The target was an IS200-like transposase domain protein, and the binder was a nanobody. The site combined a stretch of strands, bearing hydrophobic side chains and histidines, with loops rich in basic residues and serines.

Target sequence: MNNQTMTEIYKNRYSAFNLHVHLVFITKYRKKILNDLHHKYFSEYVAEICKDFDAELKECNGEADHVHMLIQYPPTVQLSKLVNNLKSVTSRRMRNEFLDLRGSYAKPVLWSRSYFAGSCGGASLDIIKNYIQNQQG

Starting nanobody: QVQLAETGGGLVQPGGARTLSCAASESVSSMLAVGWYRQAPGKPRELVAEIYPNGYLEYGDSLKGRFTISRDNAANTVNLQMNNLAPEDTALYYCNALVLEDAQVRSYWGQGTQVTVSS

Structure prediction before any mutation:
């Protein structure tokens, strides 16, 4: 049972315990306002939120107009609820922490209403992890 | 590599109309965002209009109502219909695509097409 249980877990890596999602949030109006410190705080906020959902932030980076996440989550988590919470909470916390982000918009917003969410089924998990790890250098 | 080719620029009279077209080498319906930007001399590049995969649209301030962005999946283009053009619309218009490529998020720009509004 031991080796077959481990093998079955790997064979079922998209199973109840090992789902992955690739998320991209884009700044409203594609404004180029995010710097390295913003990305650092964003990743910390996302990691905290993920723990509340029994999920784990695996990778996080981005550029001045977007953030890019790889999140491992259990199938008992409704993905739309996780994403809604991520967008809402990070927008509020980032705007509270950073005056320059608060001043970038007239309304209390940060993210575009649209976002990307992709399963790793469209691309291998190893390719997505390697890309995210290499984005900063 | 995504290639973007803008067409439709040129000289136009004030009050006139023009349609810009951005042809992409990869499917526009699968891109993270595709849009039109413009840069007038001495000014920063600004958003004109963006279309997202779910059909959500964003327009730059003061451009809504005069400009309309649309996606033609059959032609694989993203088009910008510009109406009631004025001299302040004179700019180099660029197409941009934000793309997930080999598990990487990349931004691609076209070379731009000039729109000049003059009497």
């Amino acid at each position: 049972m031991n080796n077959q249980t481990m093998t079955e877990i790997y064979k079922n890596r998209y199973s109840a315990f090992n789902l992955h999602v690739h998320l991209v949030f884009i700044t409203k109006y594609r404004k180029k306002i995010l710097n390295d410190l913003h990305h650092k705080y964003f990743s910390e906020y996302v990691a905290e939120i993920c723990k509340d959902f029994d999920a784990e932030l695996k990778e996080c980076n981005g550029e001045a107009d977007h953030v890019h996440m790889l999140i491992q989550y259990p199938p008992t988590v409704q993905l739309s609820k996780l994403v809604n919470n991520l967008k809402s909470v990070t927008s509020r916390r980032m705007r509270n922490e950073f005056l320059d982000l608060r001043g970038s918009y007239a309304k209390p917003v940060l993210w575009s209403r649209s976002y990307f969410a992709g399963s790793c089924g469209g691309a291998s998990l190893d390719i997505i992890k390697n890309y995210i790890q290499n984005q900063q250098g | 590599q995504v290639q973007l080719a803008e067409t439709g620029g040129g000289l136009v009279q004030p009050g006139g109309a023009r349609t810009l077209s951005c042809a992409a080498s990869e499917s526009v319906s699968s891109m993270l965002a595709v849009g039109w930007y413009r840069q007038a001399p001495g000014k920063p590049r600004e958003l004109v209009a963006e279309i997202y995969p779910n059909g959500y649209l964003e327009y730059g301030d003061s451009l809504k109502g005069r400009f309309t962005i649309s996606r033609d999946n059959a032609a694989n283009t993203v088009n910008l219909q510009m109406n009631n053009l004025a001299p302040e619309d004179t700019a180099l218009y660029y197409c941009n695509a934000l793309v997930l490529e080999d598990a990487q998020v990349r931004s691609y720009w076209g070379q731009g097409t000039q729109v000049t509004v003059s009497s």

Every structure and outcome here was computed, not measured. Residues are numbered sequentially along each chain, without an antibody numbering scheme.

In the starting model, the nanobody's L32, L98, L100 and V105 covered the strands around target V24, I26 and F116. Its Y52 and Y56 lay against target S114, while E50 and E58 formed salt bridges with target R30 and K28, respectively. Each variant was built from and compared with the baseline, the best design so far. All substitutions were in the nanobody.

Y52F with P53Q was neither a gain nor a loss in predicted binding, so the baseline stayed. F52 kept the ring's packing against target I26 and S114, and Q53 reached target F116, which proline had not. Contacts lost by binder L32 and Y56 may have offset that addition.

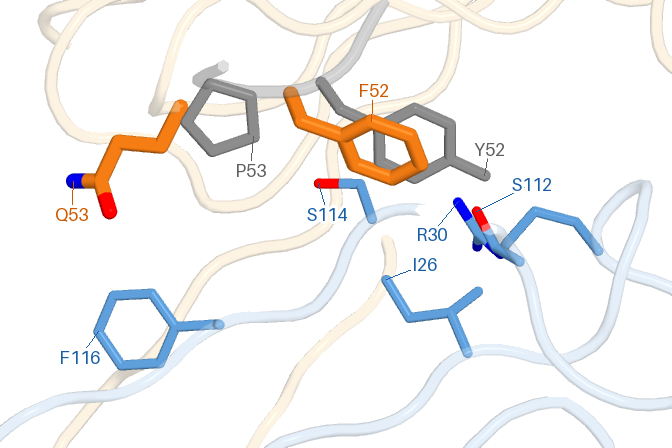
Y52F and P53Q near target I26, S114 and F116, with old side chains gray, new ones orange and target residues blue. Only one of the repeated predictions is pictured each time, with dashes for its possible hydrogen bonds; the text goes by what most predictions agree on, which may be fewer bonds.

Y52T, Y56F and Y59Q made a far looser binder in the prediction, with no reliable pose. The tyrosines at 52 and 56 had covered target I26, R113 and S114, and Y56 had hydrogen-bonded to target K28, while Y59 only grazed target Y29. Losing the ring at 52 or the hydroxyl at 56 could have been responsible.

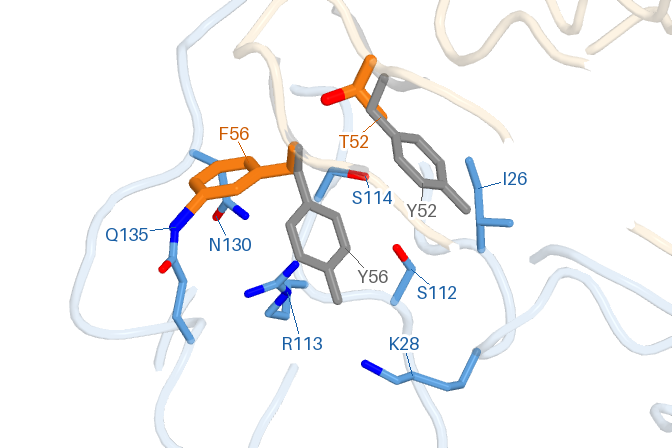
Y56F and Y52T near target I26, K28, R113 and S114.

The L32I, D102R and Q104R variant was predicted to bind far more avidly, and became the baseline. I32 touched target V24 and F116, just as leucine had. In CDR3, R102 made no lasting contact and R104 brushed target E59 and N61. Elsewhere, binder E58 and L98 gained packing against target K28 and R30. The added positive charge may have suited the acidic E59, but the contacts did not explain so large a gain.

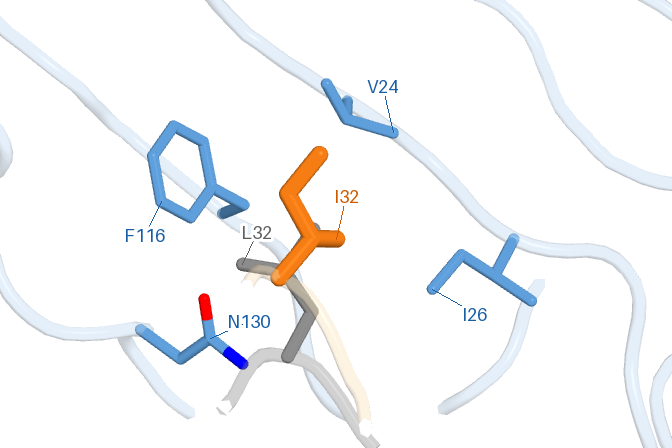
L32I beside target V24, I26 and F116.

For I32L with Y56F, predicted binding fell sharply. The pose shifted: L32 lay against target F116 and L125, F56 left target R113 and S114 for K129, and binder E58 lost its packing on target K28 and Y29. Either substitution could have prompted the move.

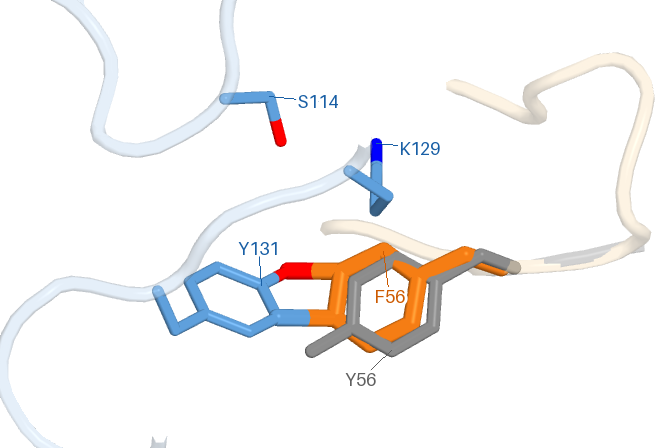
Y56F near target S114, K129 and Y131, with the old binder laid onto the new pose.

The P53Q, A103G and S107E variant was expected to bind more tightly, and was carried forward. Q53 again reached target F116, and G103, like alanine, only skimmed the surface. Where serine had made no steady contact, E107 formed a salt bridge with target R30, despite the like charge of target D65 nearby. That bridge was a plausible contributor, though it was not tested alone.

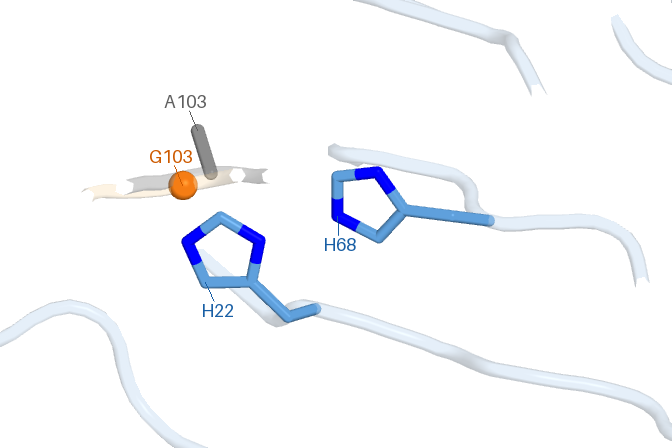
A103G beside target H22 and H68.

The A33D, Y56F and E107Y variant performed far worse in the model and found no dependable pose. E107Y removed the new salt bridge, while A33D put a charge where alanine had lightly touched target R30 and the hydrophobic I26. Y56F had now featured in three large losses, always alongside other changes.

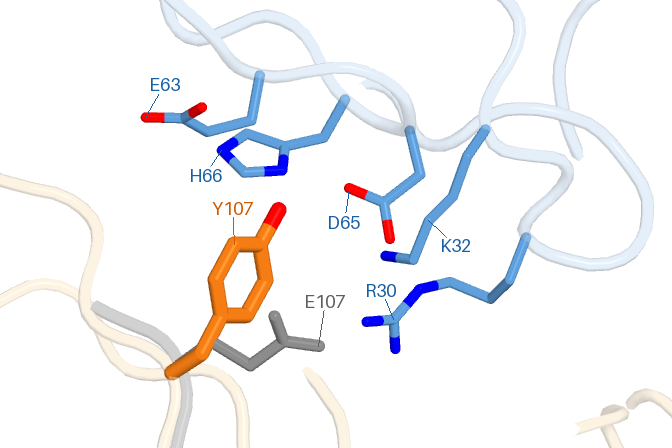
E107Y near target R30 and D65, with the variant laid onto the earlier design's pose.

In predicted binding, N54Q, Y56H and N96A were a large step backward. Position 54 traded its hydrogen bond to target S114 for one to the backbone of Y115. H56 kept the old packing and added a hydrogen bond to target R113, but A96 could not hydrogen-bond to target R30 as asparagine had. Binder Y52 and E58 also lost their bonds to target S112, suggesting a disturbed polar network.

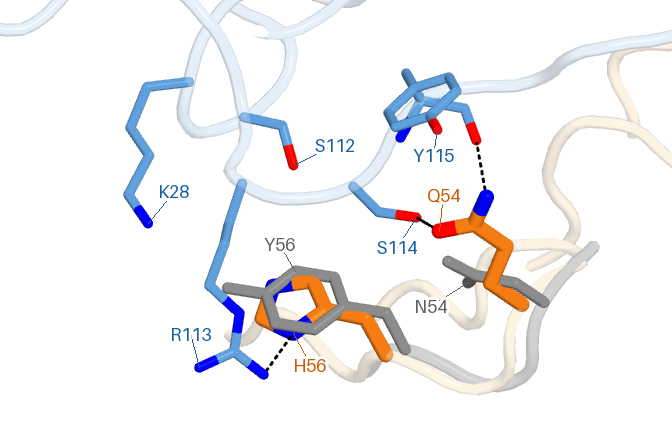
Y56H and N54Q near target R113, S114 and Y115.

E50S, Y52L and Y56P left the modelled binding neither tighter nor looser, and were not kept. S50 gave up the salt bridge to target R30, L52 held on to target I26 and S114 while exchanging S112 for Y115, and P56 touched only target R113. New hydrogen bonds from binder Q53 and N54 to the target backbone, at A117 and Y115, may have compensated. In this combination, at least, neither tyrosine was essential.

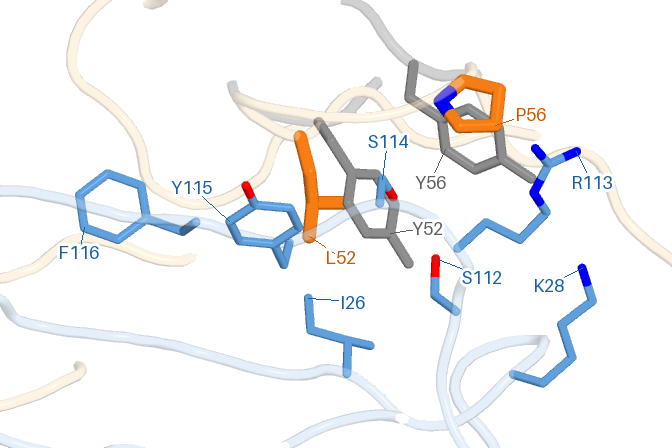
Y52L and Y56P near target I26, R113, S114 and Y115.

The S30G, E50D and L100I variant was predicted to bind less avidly. G30 lost a marginal touch on target F116, and the shorter D50 kept the salt bridge to target R30 but no longer packed against it. I100 retained target F116 and lost H22, perhaps because isoleucine branches closer to the backbone than leucine. Thinner packing was a plausible cause.

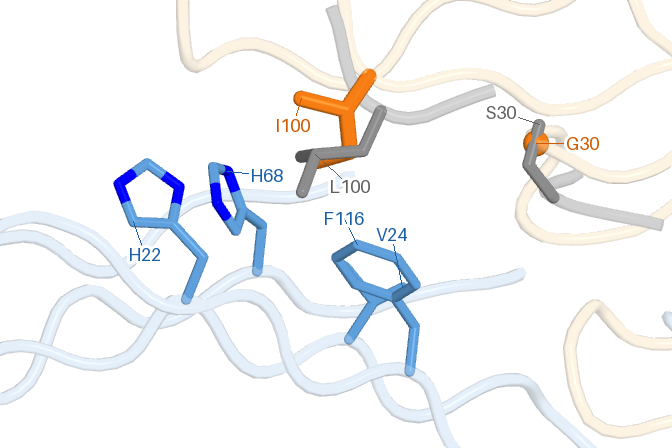
L100I and S30G near target H22 and F116.

With I32Y, L100N and V105T, computed binding dropped steeply and no clear pose emerged. The original aliphatic side chains had together covered target V24, F116, H22, H66 and H68. A bulky ring at 32 and polar groups at 100 and 105 probably matched that surface poorly.

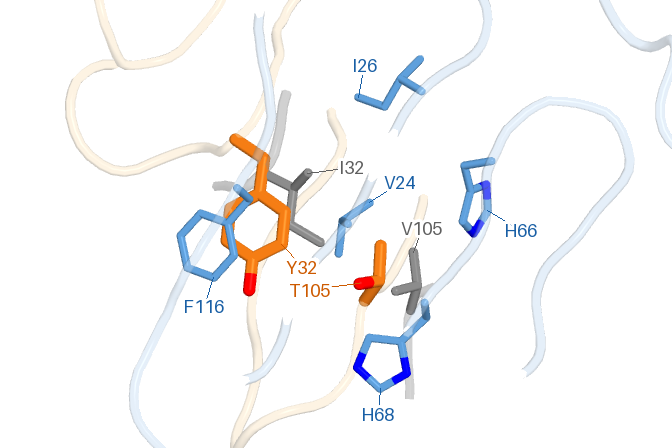
V105T and I32Y near target V24, H66, H68 and F116.

The I32L, L57T and G103A variant was expected to bind about as well as the baseline, which stayed. L32 kept target V24 and F116, and position 57 remained out of contact. The backbone of A103 gained a hydrogen bond to target H68, while binder Y52 lost its hold on target S112. Leucine's acceptability here pointed toward Y56F as the problem in their earlier pairing, and cautioned against crediting L32I for the earlier gain.

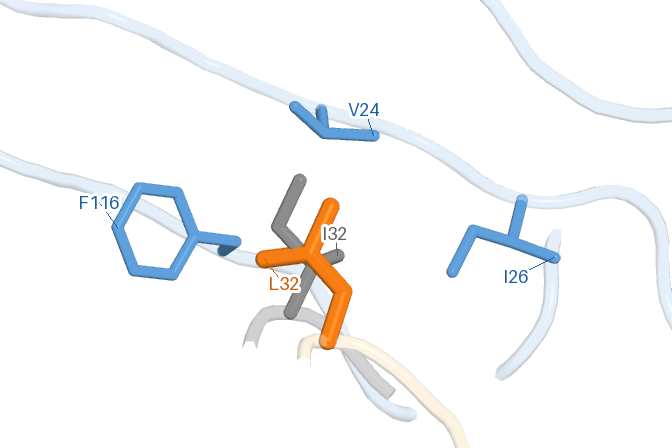
I32L beside target V24, I26 and F116.

The I32F and Y52L variant performed far worse in the prediction and could not be placed with confidence. Y52L removed the hydroxyl available to target S112, but had been tolerated in another combination. Suspicion therefore fell on F32, whose ring may have been too large for the space against target V24 and F116.

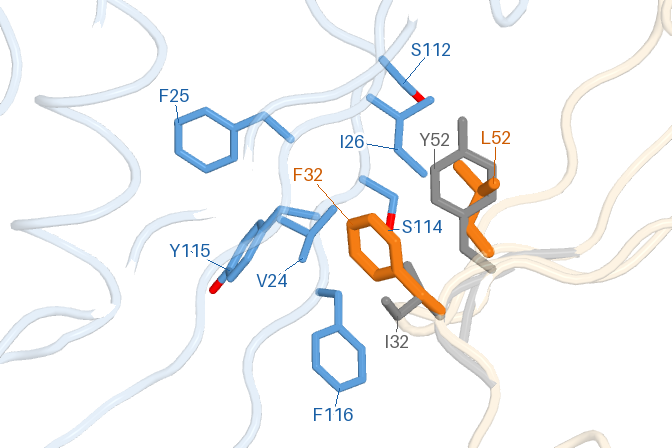
I32F and Y52L near target V24, I26, S114 and F116, with the variant laid onto the earlier design's pose.

N54L, N96W and V105Q were a major setback for predicted binding, again without a reliable pose. The asparagines had hydrogen-bonded to target S114 and R30, and the valine had rested on target H66 and H68. Leucine's side chain cannot make such a bond, and the larger tryptophan and glutamine may have crowded their sites.

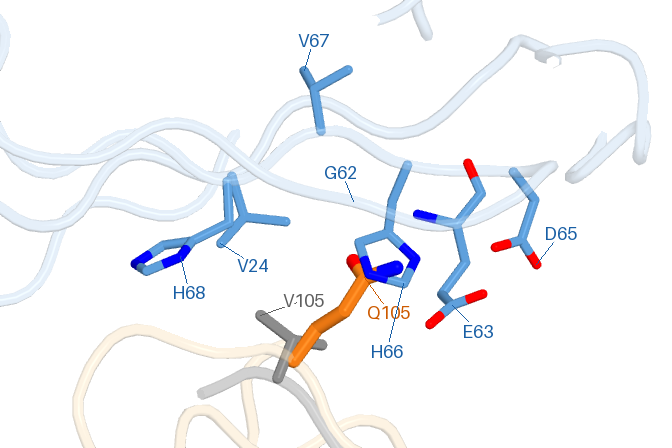
V105Q near target V24, H66 and H68, with the variant laid onto the earlier design's pose.

A33L with N54S made a tighter binder in the model, and the pair joined the baseline. Where alanine had hardly reached target I26 and R30, L33 packed against both, and S54 preserved the hydrogen bond to target S114. Better filling at 33 may have outweighed the loss of binder Y37's contacts with target R30 and of binder E58's bond to target S112.

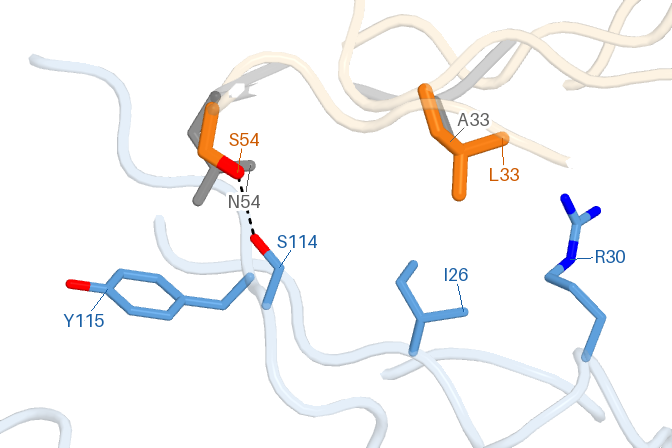
A33L and N54S near target I26, R30 and S114.

The E58D, N96K and G103R variant was predicted to bind far less avidly. Unlike glycine, R103 engaged the target extensively, including a salt bridge to E59. But D58 paired with target R30 instead of holding K28 and Y29, and K96 replaced a hydrogen bond to target R30 with a nearby like charge. Binder E107 also lost its salt bridge. Disruption along this loop apparently outweighed the new contacts.

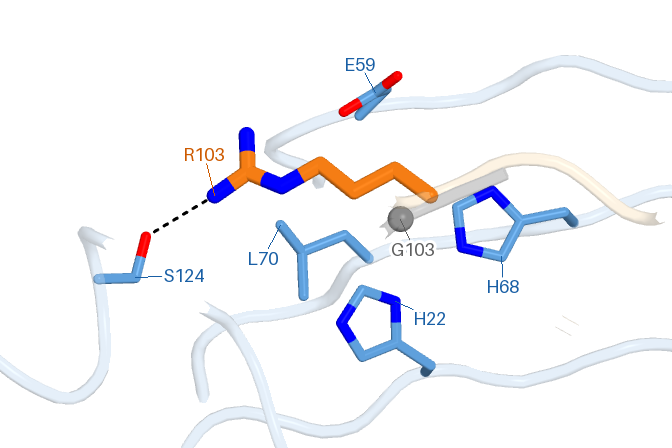
G103R near target H22, E59, H68 and L70.

For L100H, V105N and E107W, predicted binding decreased greatly, leaving no trustworthy pose. More polar side chains replaced those resting on target H22, F116, V24, H66 and H68, and tryptophan removed a charged partner for target R30. Any of these could have contributed.

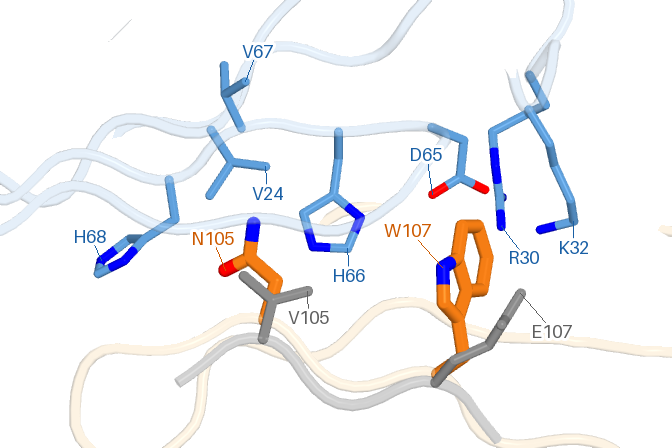
E107W and V105N near target R30, D65, H66 and H68, with the variant laid onto the earlier design's pose.

The best design carried L32I, A33L, P53Q, N54S, D102R, A103G, Q104R and S107E. It had a confidently modelled interface and was predicted to bind far better than the starting nanobody.

Final sequence: QVQLAETGGGLVQPGGARTLSCAASESVSSMILVGWYRQAPGKPRELVAEIYQSGYLEYGDSLKGRFTISRDNAANTVNLQMNNLAPEDTALYYCNALVLERGRVREYWGQGTQVTVSS

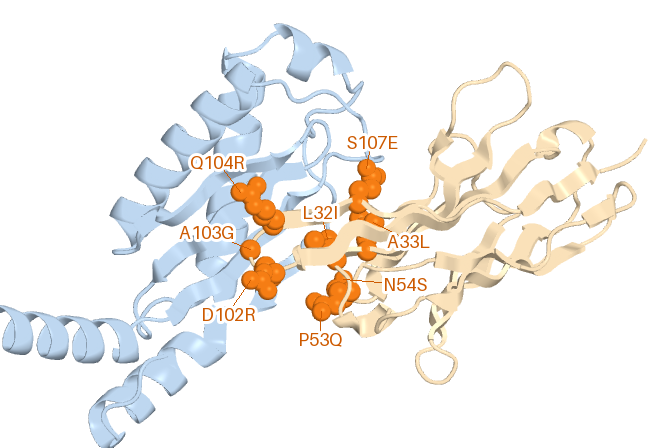
The final complex, with the target pale blue, the binder pale orange and side chains that differ from the start as orange spheres.

Over the target's strands, the predictions favored aliphatic binder side chains: isoleucine or leucine at 32 against V24 and F116, leucine at 33 against I26 and the neighboring R30, leucine at 100 against H22 and F116, and valine at 105 against V24, H66 and H68. Glutamine at 53 added packing on target F116, and arginines at 102 and 104 accompanied a large gain despite little contact.

Along the target's loops, they favored acidic and polar partners: glutamate at 58 for K28 and Y29, asparagine at 96 and glutamates at 50 and 107 for R30, and serine or asparagine at 54 for S114. Tyrosines at 52 and 56 covered target S112 to S114, although they and binder E50 proved replaceable in one combination.

The predictions disfavored variants with aromatic rings at 32 or 107, aspartate at 33 or 58, polar residues at 100 or 105, phenylalanine or histidine at 56, or any tested replacement of N96. Because the substitutions always came in groups, each of these preferences remains an inference.